# Tuning a minibinder against a plasmid stabilization protein

The target was a plasmid stabilization protein from Alphaproteobacteria, or possibly one domain of it. Its site was mostly helical, with some strand and loop, and mixed hydrophobic side chains with arginines, lysines and other polar residues.

Target sequence: MKIVFLEATTRDILWFRYYYRSVFPEGSAKAAAHLKGIQRTLAANPYAGHKSEACENVRELSITRTPFTLIYRVAPTRIEVLRLWDTRQGNGF

Starting minibinder, 94 residues: SSEEVERLLRELRRLAEEALKALEELRRDPTEENRERARRLAIRFIRLYKRIKRNPGATKEQRKRATSIQSEVIIQALFVEGGEGFVEILESDD

This is the structural model for those sequences.
Amino acid sequence: MKIVFLEATTRDILWFRYYYRSVFPEGSAKAAAHLKGIQRTLAANPYAGHKSEACENVRELSITRTPFTLIYRVAPTRIEVLRLWDTRQGNGF
Amino acid sequence: SSEEVERLLRELRRLAEEALKALEELRRDPTEENRERARRLAIRFIRLYKRIKRNPGATKEQRKRATSIQSEVIIQALFVEGGEGFVEILESDD
């Protein structure tokens, strides 16, 4: 099943890229590997994330060994990523 | 030599910036032309990356810089539709 990053994730992706370019570059290779692994897991098992308590039909899957969580939904033909959320900014988003 | 590797790292940075632009264009406009352009850049990028990583004159710091540059490109590719195969091209190394 295909994974699509919806337009709302544009700023999230920019923050993710900035974080591993400028804030914690030493972690970038591992973060890339873990993000790839999570995307492959979701492509094979769209319901691998846990259900969100905040929204019906929304699921959450933490990117292992990063502060980031994929917030997504399963559409009929694709997985739609709604947020790439930095959990350390929980009170801000 | 270490000086030669510095020159190669500057070239790798330039190629990475081209790849990042091509990946963003592919994300916005997923045509076959944009996929092929990104693919060709990935091949050129990984060849240069391997040349640096396998260079006996490369210091540990220089090898880490090459890995960091490659990771920037891989991270971007992972947000692009159809990027799984592209990522494997970029990761095809020792």
């Amino acid at each position: 099943m295909k994974i699509v990053f919806l337009e709302a994730t544009t700023r999230d992706i920019l923050w993710f890229r900035y974080y591993y370019r400028s804030v914690f570059p030493e972690g970038s290779a591992k973060a890339a590997a873990h993000l790839k692994g999570i995307q492959r897991t979701l492509a094979a098992n769209p319901y691998a994330g846990h259900k969100s308590e905040a929204c019906e039909n929304v699921r959450e899957l933490s990117i292992t060994r990063t502060p980031f969580t994929l917030i997504y939904r399963v559409a009929p033909t694709r997985i739609e990523v709604l947020r790439l959320w930095d959990t350390r900014q929980g009170n801000g988003f | 030599s270490s000086e030669e590797v510095e020159r190669l790292l500057r070239e790798l940075r330039r190629l990475a910036e081209e790849a990042l632009k091509a990946l963003e264009e592919l994300r916005r406009d997923p045509t076959e032309e944009n996929r092929e352009r990104a693919r060709r850049l990935a091949i050129r990028f990984i060849r240069l990356y391997k040349r640096i990583k396998r260079n006996p004159g490369a210091t540990k710091e220089q090898r880490k810089r090459a890995t960091s540059i490659q990771s920037e490109v891989i991270i971007q590719a992972l947000f692009v539709e159809g990027g799984e195969g592209f990522v494997e091209i970029l990761e095809s190394d020792d």

Every structure here was modeled, and every verdict on binding is a prediction drawn from those models rather than a measurement.

The binder initially engaged mainly through helix 3, with helices 1 and 4 nearby. Each round mutated the best design so far and was judged against it.

## Round 1: L20I

L20I, in helix 1, came out behind in the prediction. The leucine had only grazed target R17, yet the variant could not be placed reliably. So light a contact hardly explains this; isoleucine's branching near the backbone may have suited the helix less well.

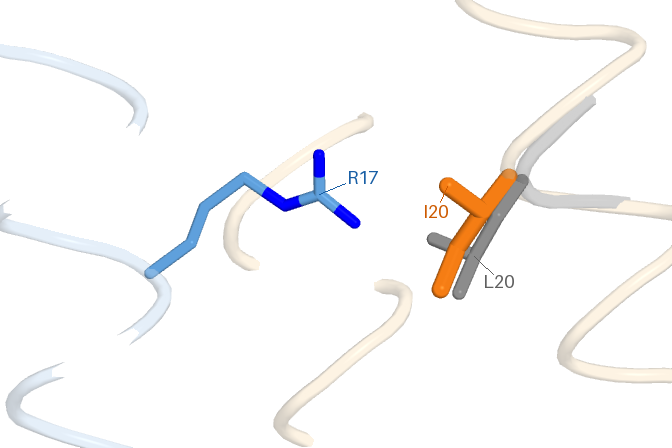
L20I beside target R17, overlaid on the earlier pose, with the old side chain gray, the new one orange and target residues blue. Dashes in these pictures mark polar contacts in a single prediction; only those that persist from model to model count as bonds in the text.

## Round 2: L78M and E84D

Together, L78M and E84D fell far behind. In helix 3, L78 had rested against target A32, L35, K36 and Q39, with a backbone hydrogen bond to Q39, while E84 in helix 4 had no consistent partner. No dependable pose emerged. Losing the leucine's fit seems the likelier cause, though neither mutation was tried alone.

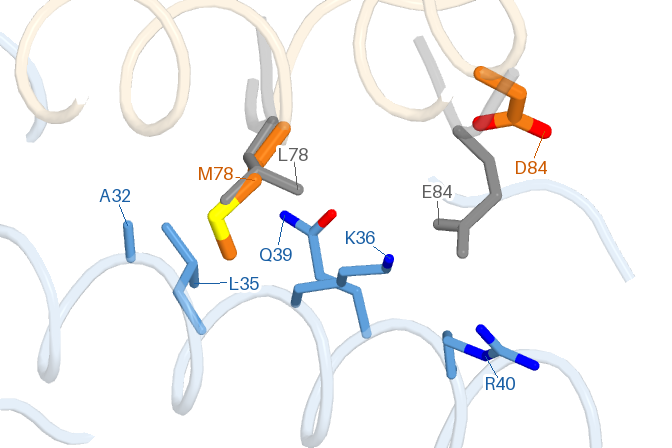
L78M and E84D overlaid on the earlier pose, with target A32, L35, K36, Q39 and R40.

## Round 3: S71G

S71G came out far ahead in the prediction and was carried forward. The helix 3 serine had sat against target S28, whereas glycine just brushed target S28, A29 and A32. Its neighbors gained contacts: binder S68 hydrogen-bonded to the target's P25 backbone and S28, and binder I75 also reached S28. Removing the serine hydroxyl from a tight spot probably let the helices settle together.

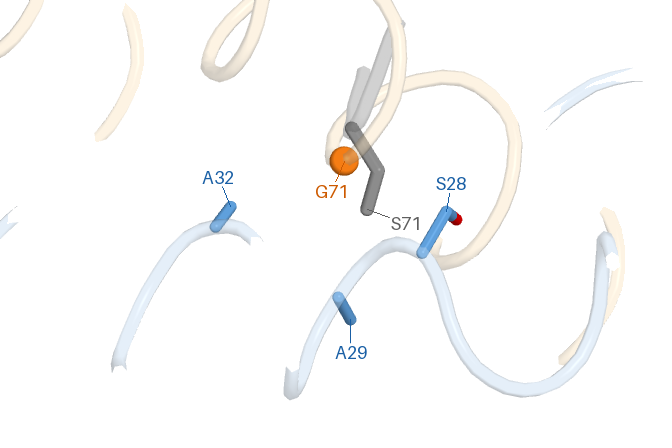
S71G with target S28, A29 and A32.

## Round 4: L78I

With L78I, the design landed far behind. Isoleucine still met target A32, L35, K36 and Q39, but the backbone hydrogen bond to Q39 was gone. The two side chains are equally large and similarly hydrophobic, so shape presumably mattered, with the relocated branch perhaps nudging the backbone out of position.

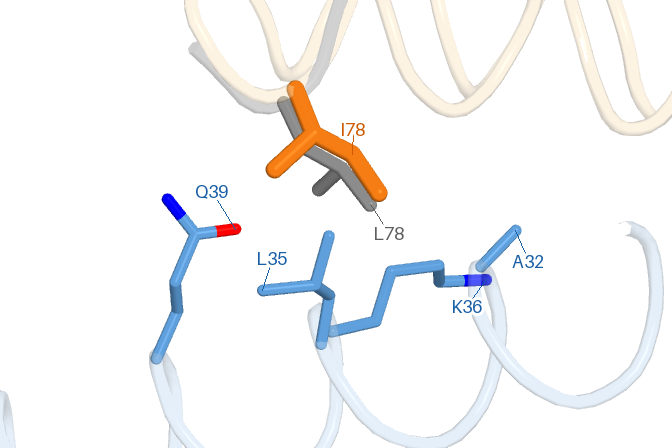
L78I with target A32, L35, K36 and Q39.

## Round 5: S1G and R10E

The prediction put S1G with R10E ahead, and both were kept. Neither the N-terminal residue nor position 10 in helix 1 held a lasting target contact before or after, so contacts do not explain the gain. A more negative binder might suit this basic site, but the two effects were not separated.

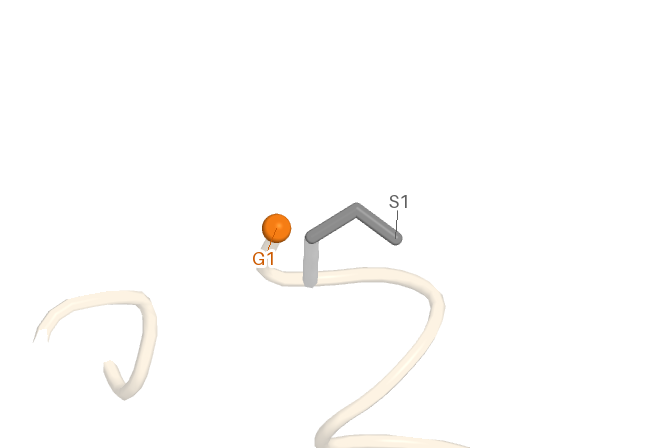
S1G, with no target residue near enough to draw.

## Round 6: E17W and F79Y

E17W paired with F79Y came out behind. In helix 1, tryptophan gave up the glutamate's salt bridge to target R21 and found no replacement. In helix 3, tyrosine kept the phenylalanine's contacts with target F5, I13, L35 and L84 but lost F16. Either the broken bridge or a hydroxyl in a hydrophobic patch could have outweighed gains elsewhere, such as a salt bridge from binder R28 to target E7.

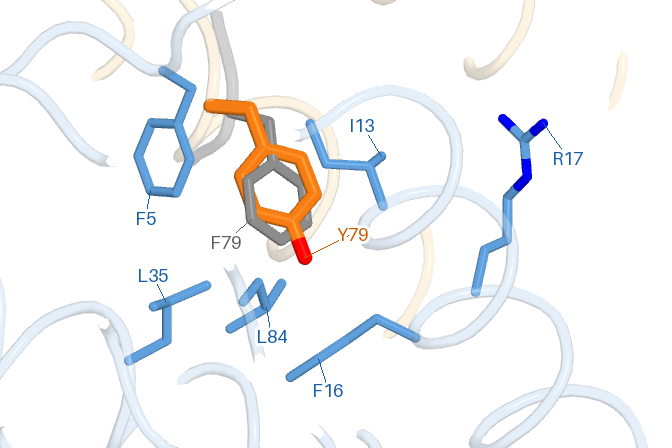
F79Y with target F5, I13, F16, R17, L35 and L84.

## Round 7: I75K and L78P

Combining I75K and L78P left the design far behind, without a trustworthy pose. I75 had lain against target F16, Y20, S28 and A32, one helical turn from binder L78. Lysine brings charge to that largely nonpolar surface, and proline tends to disrupt helices, so either might have been enough.

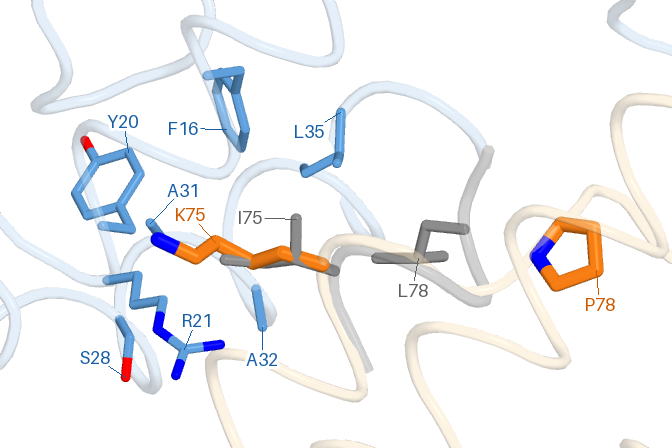
I75K and L78P overlaid on the earlier pose, with target F16, Y20, S28, A32 and L35 among the residues drawn.

## Round 8: Q76M

Q76M, in helix 3, moved ahead in the prediction and became the best design so far. Glutamine had both leaned on and hydrogen-bonded to target R17; methionine kept only the packing. In helix 1, binder E24 now also lay against R17, while binder R27 traded contact with target I13 for hydrogen bonds to the target backbone at F5 and L6. Arginine has a long aliphatic stem, which a flexible nonpolar side chain may cover well.

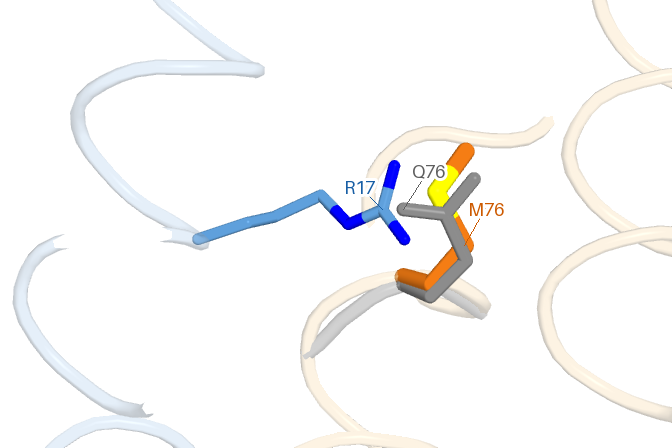
Q76M beside target R17.

## Round 9: I75F

I75F came out behind. The ring retained target F16, Y20, S28 and A32 and added R17, but binder E24 stopped packing against that arginine, and binder R27 lost hydrogen bonds to target L6 and T9. Despite some new contacts elsewhere, the extra bulk seems to have disturbed the seating of helix 1.

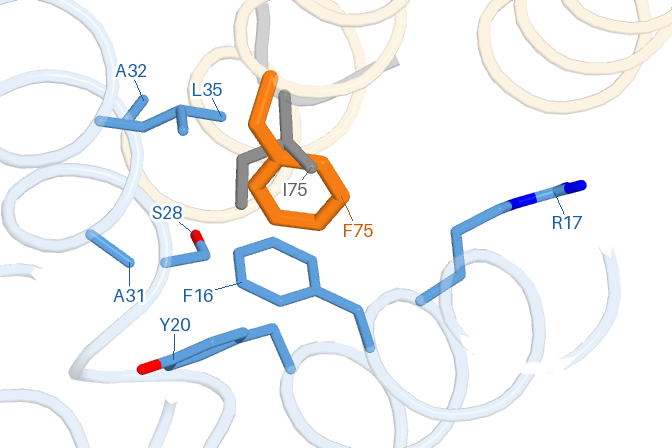
I75F with target F16, R17, Y20, S28, A31, A32 and L35.

## Round 10: I74Y and I75W

The double mutation I74Y and I75W trailed far behind. Both helix 3 residues kept their partners and reached further, Y74 from target A32 to K36, and W75 to target A31 and L35. However, binder E24 and M76 no longer packed against target R17, and binder R27 lost its hydrogen bond to target T9. Crowding is again plausible, though neither ring can be singled out.

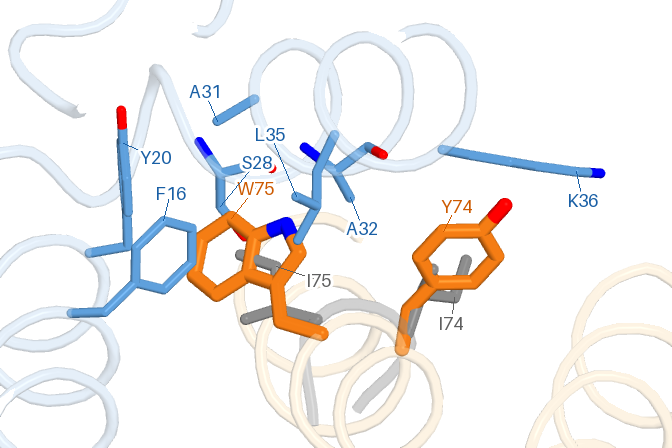
I74Y and I75W with target F16, Y20, S28, A31, A32, L35 and K36.

## Round 11: F79M

F79M put the design behind in the prediction. Methionine still touched target F5, I13 and F16 but missed L35 and L84, and binder E24 lost its salt bridge to target R17. A slender chain apparently could not fill the patch as the broad ring had.

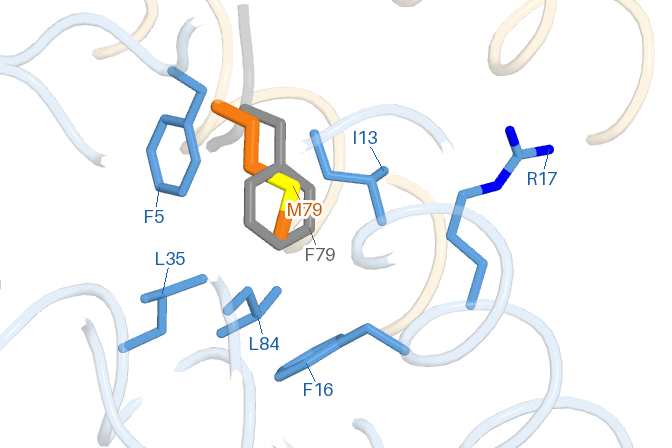
F79M with target F5, I13, F16, R17, L35 and L84.

## Round 12: S68I

S68I came out about level and was not adopted. This helix 3 position exchanged its side-chain hydrogen bonds to target P25 and S28 for packing against target P25 and E26, while its backbone bond to S28 survived. The new packing may have offset the lost polar contacts.

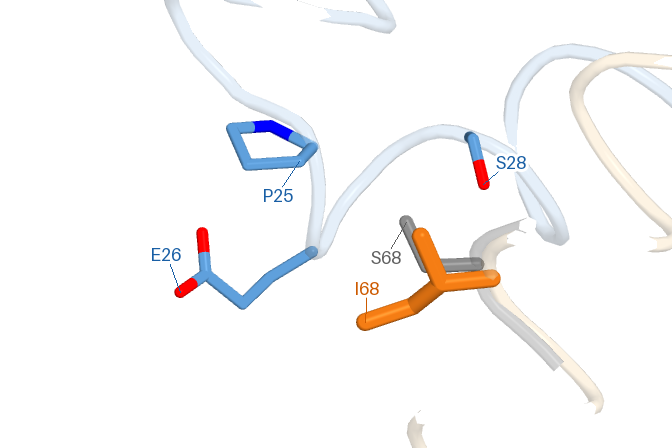
S68I with target P25, E26 and S28.

## Round 13: E17D

E17D left the prediction essentially unchanged, so glutamate stayed. Aspartate, one carbon shorter, still formed the salt bridge to target R21, suggesting that charge mattered more than reach here.

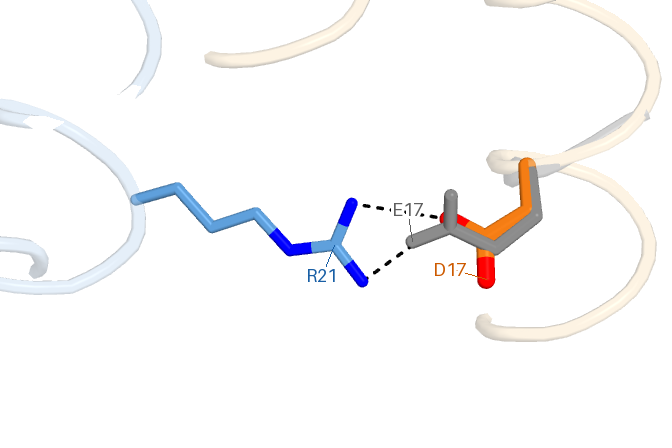
E17D beside target R21.

## Round 14: G71A

G71A roughly tied with the best design so far, and glycine was retained. Alanine rested on target S28, while binder S68 lost hydrogen bonds to target P25 and S28, and binder I75 lost target Y20. Those contacts were apparently dispensable. Since a methyl group was tolerated, serine's drawback was probably its hydroxyl.

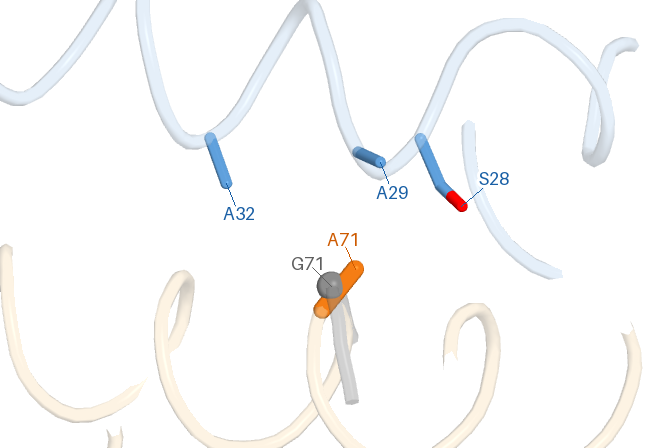
G71A with target S28, A29 and A32.

## Round 15: T67W and F79D

T67W with F79D came out far behind, and no convincing complex was modeled. T67, in helix 3, had only skimmed target S28 and A29, whereas F79 had occupied the hydrophobic patch. Burying a carboxylate there should be costly, although a bulky tryptophan where the helices run close could also have contributed.

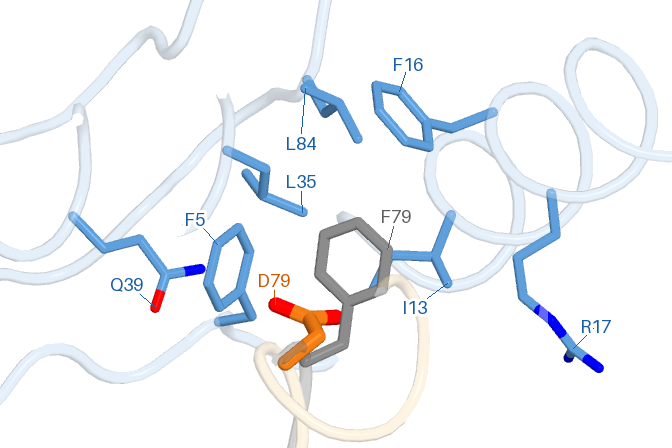
F79D overlaid on the earlier pose, with target F5, I13, F16, R17, L35, Q39 and L84.

## Round 16: M76Q and F79L

The prediction placed M76Q plus F79L far behind. The binder shifted on the target: the restored glutamine no longer held target R17, and leucine kept only target F5 of the phenylalanine's partners. Undoing round 8 presumably cost something, but glutamine had been compatible with the earlier pose, which implicates the smaller residue at 79 in the shift.

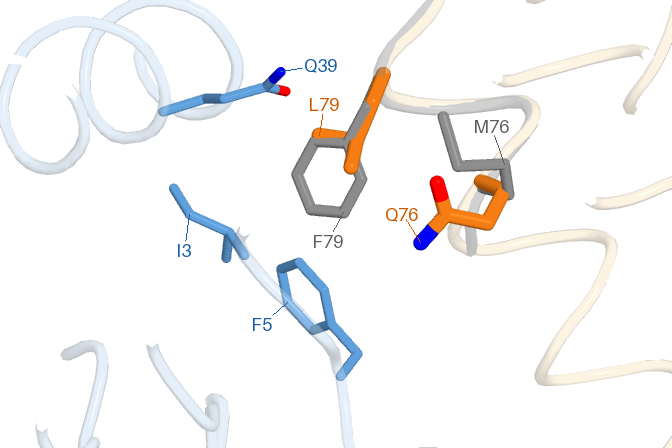
M76Q and F79L with target I3, F5 and Q39, the old binder overlaid on the new pose.

## Round 17: E91A

E91A fell behind in the prediction. The helix 4 glutamate had formed a salt bridge with target K36, and alanine made no persistent contact. That charge pair therefore seems to have contributed, even away from the hydrophobic center.

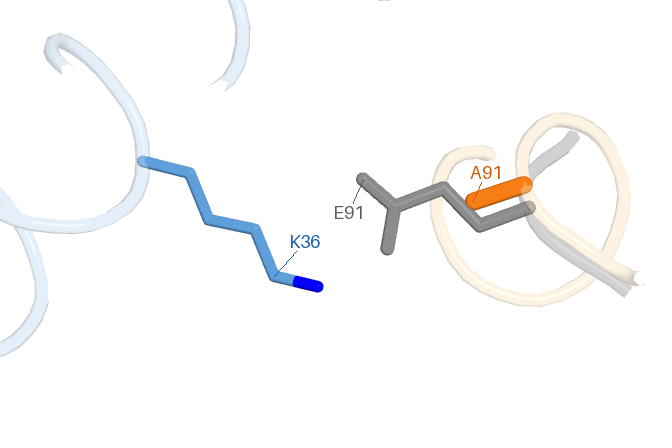
E91A beside target K36.

## Round 18: S68I and I74E

S68I combined with I74E came out far behind and gave no reliable pose. S68I alone had been neutral despite giving up hydrogen bonds, so suspicion falls on I74E. Isoleucine had covered target A32, a small nonpolar residue that offers a carboxylate nothing in return for shedding its water.

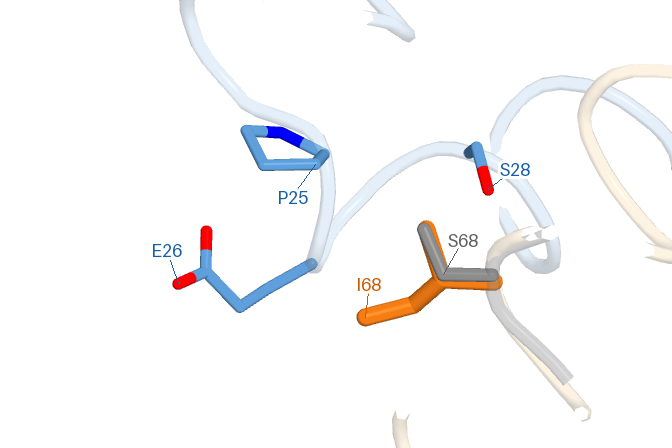
S68I overlaid on the earlier pose, with target P25, E26 and S28.

## The best design and what the target favors

The overall best came from round 8 and carried S1G, R10E, S71G and Q76M. It stood far ahead of the start in the prediction, with a confidently modeled interface.

Final sequence: GSEEVERLLEELRRLAEEALKALEELRRDPTEENRERARRLAIRFIRLYKRIKRNPGATKEQRKRATSIQGEVIIMALFVEGGEGFVEILESDD

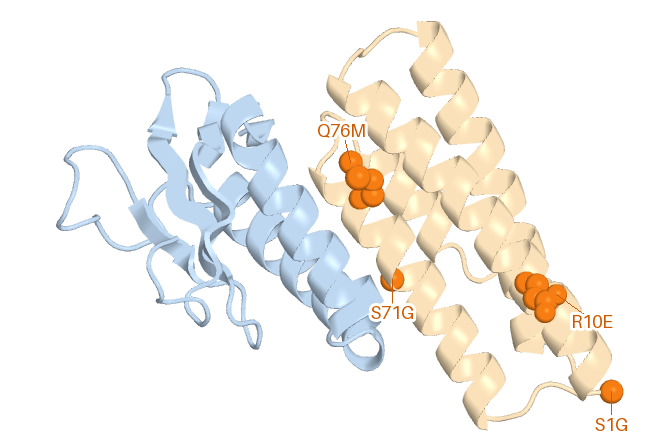
The final complex, with the target pale blue, the binder pale orange and side chains changed from the start as orange spheres.

The predictions favored a closely fitted hydrophobic face on binder helix 3: phenylalanine at 79 for target F5, I13, F16, L35 and L84; leucine at 78 for target A32, L35, K36 and Q39; and isoleucines at 74 and 75, both on target A32, with I75 extending to target F16 and Y20. They preferred glycine or alanine at 71, opposite target S28, and methionine at 76, along target R17. Position 68 accepted serine or isoleucine.

Around that face, the favored models paired binder acids with target bases: glutamate or aspartate at 17 with R21, E24 with R17, E81 with K2 and E91 with K36. Only the last of these acids was removed on its own. Binder R27 added hydrogen bonds to the target backbone.

The predictions argued against isoleucine at 20 or 78, aromatic bulk at 75 and giving up the phenylalanine at 79. On the less direct evidence of paired mutations, they also disfavored charge or proline within the hydrophobic face.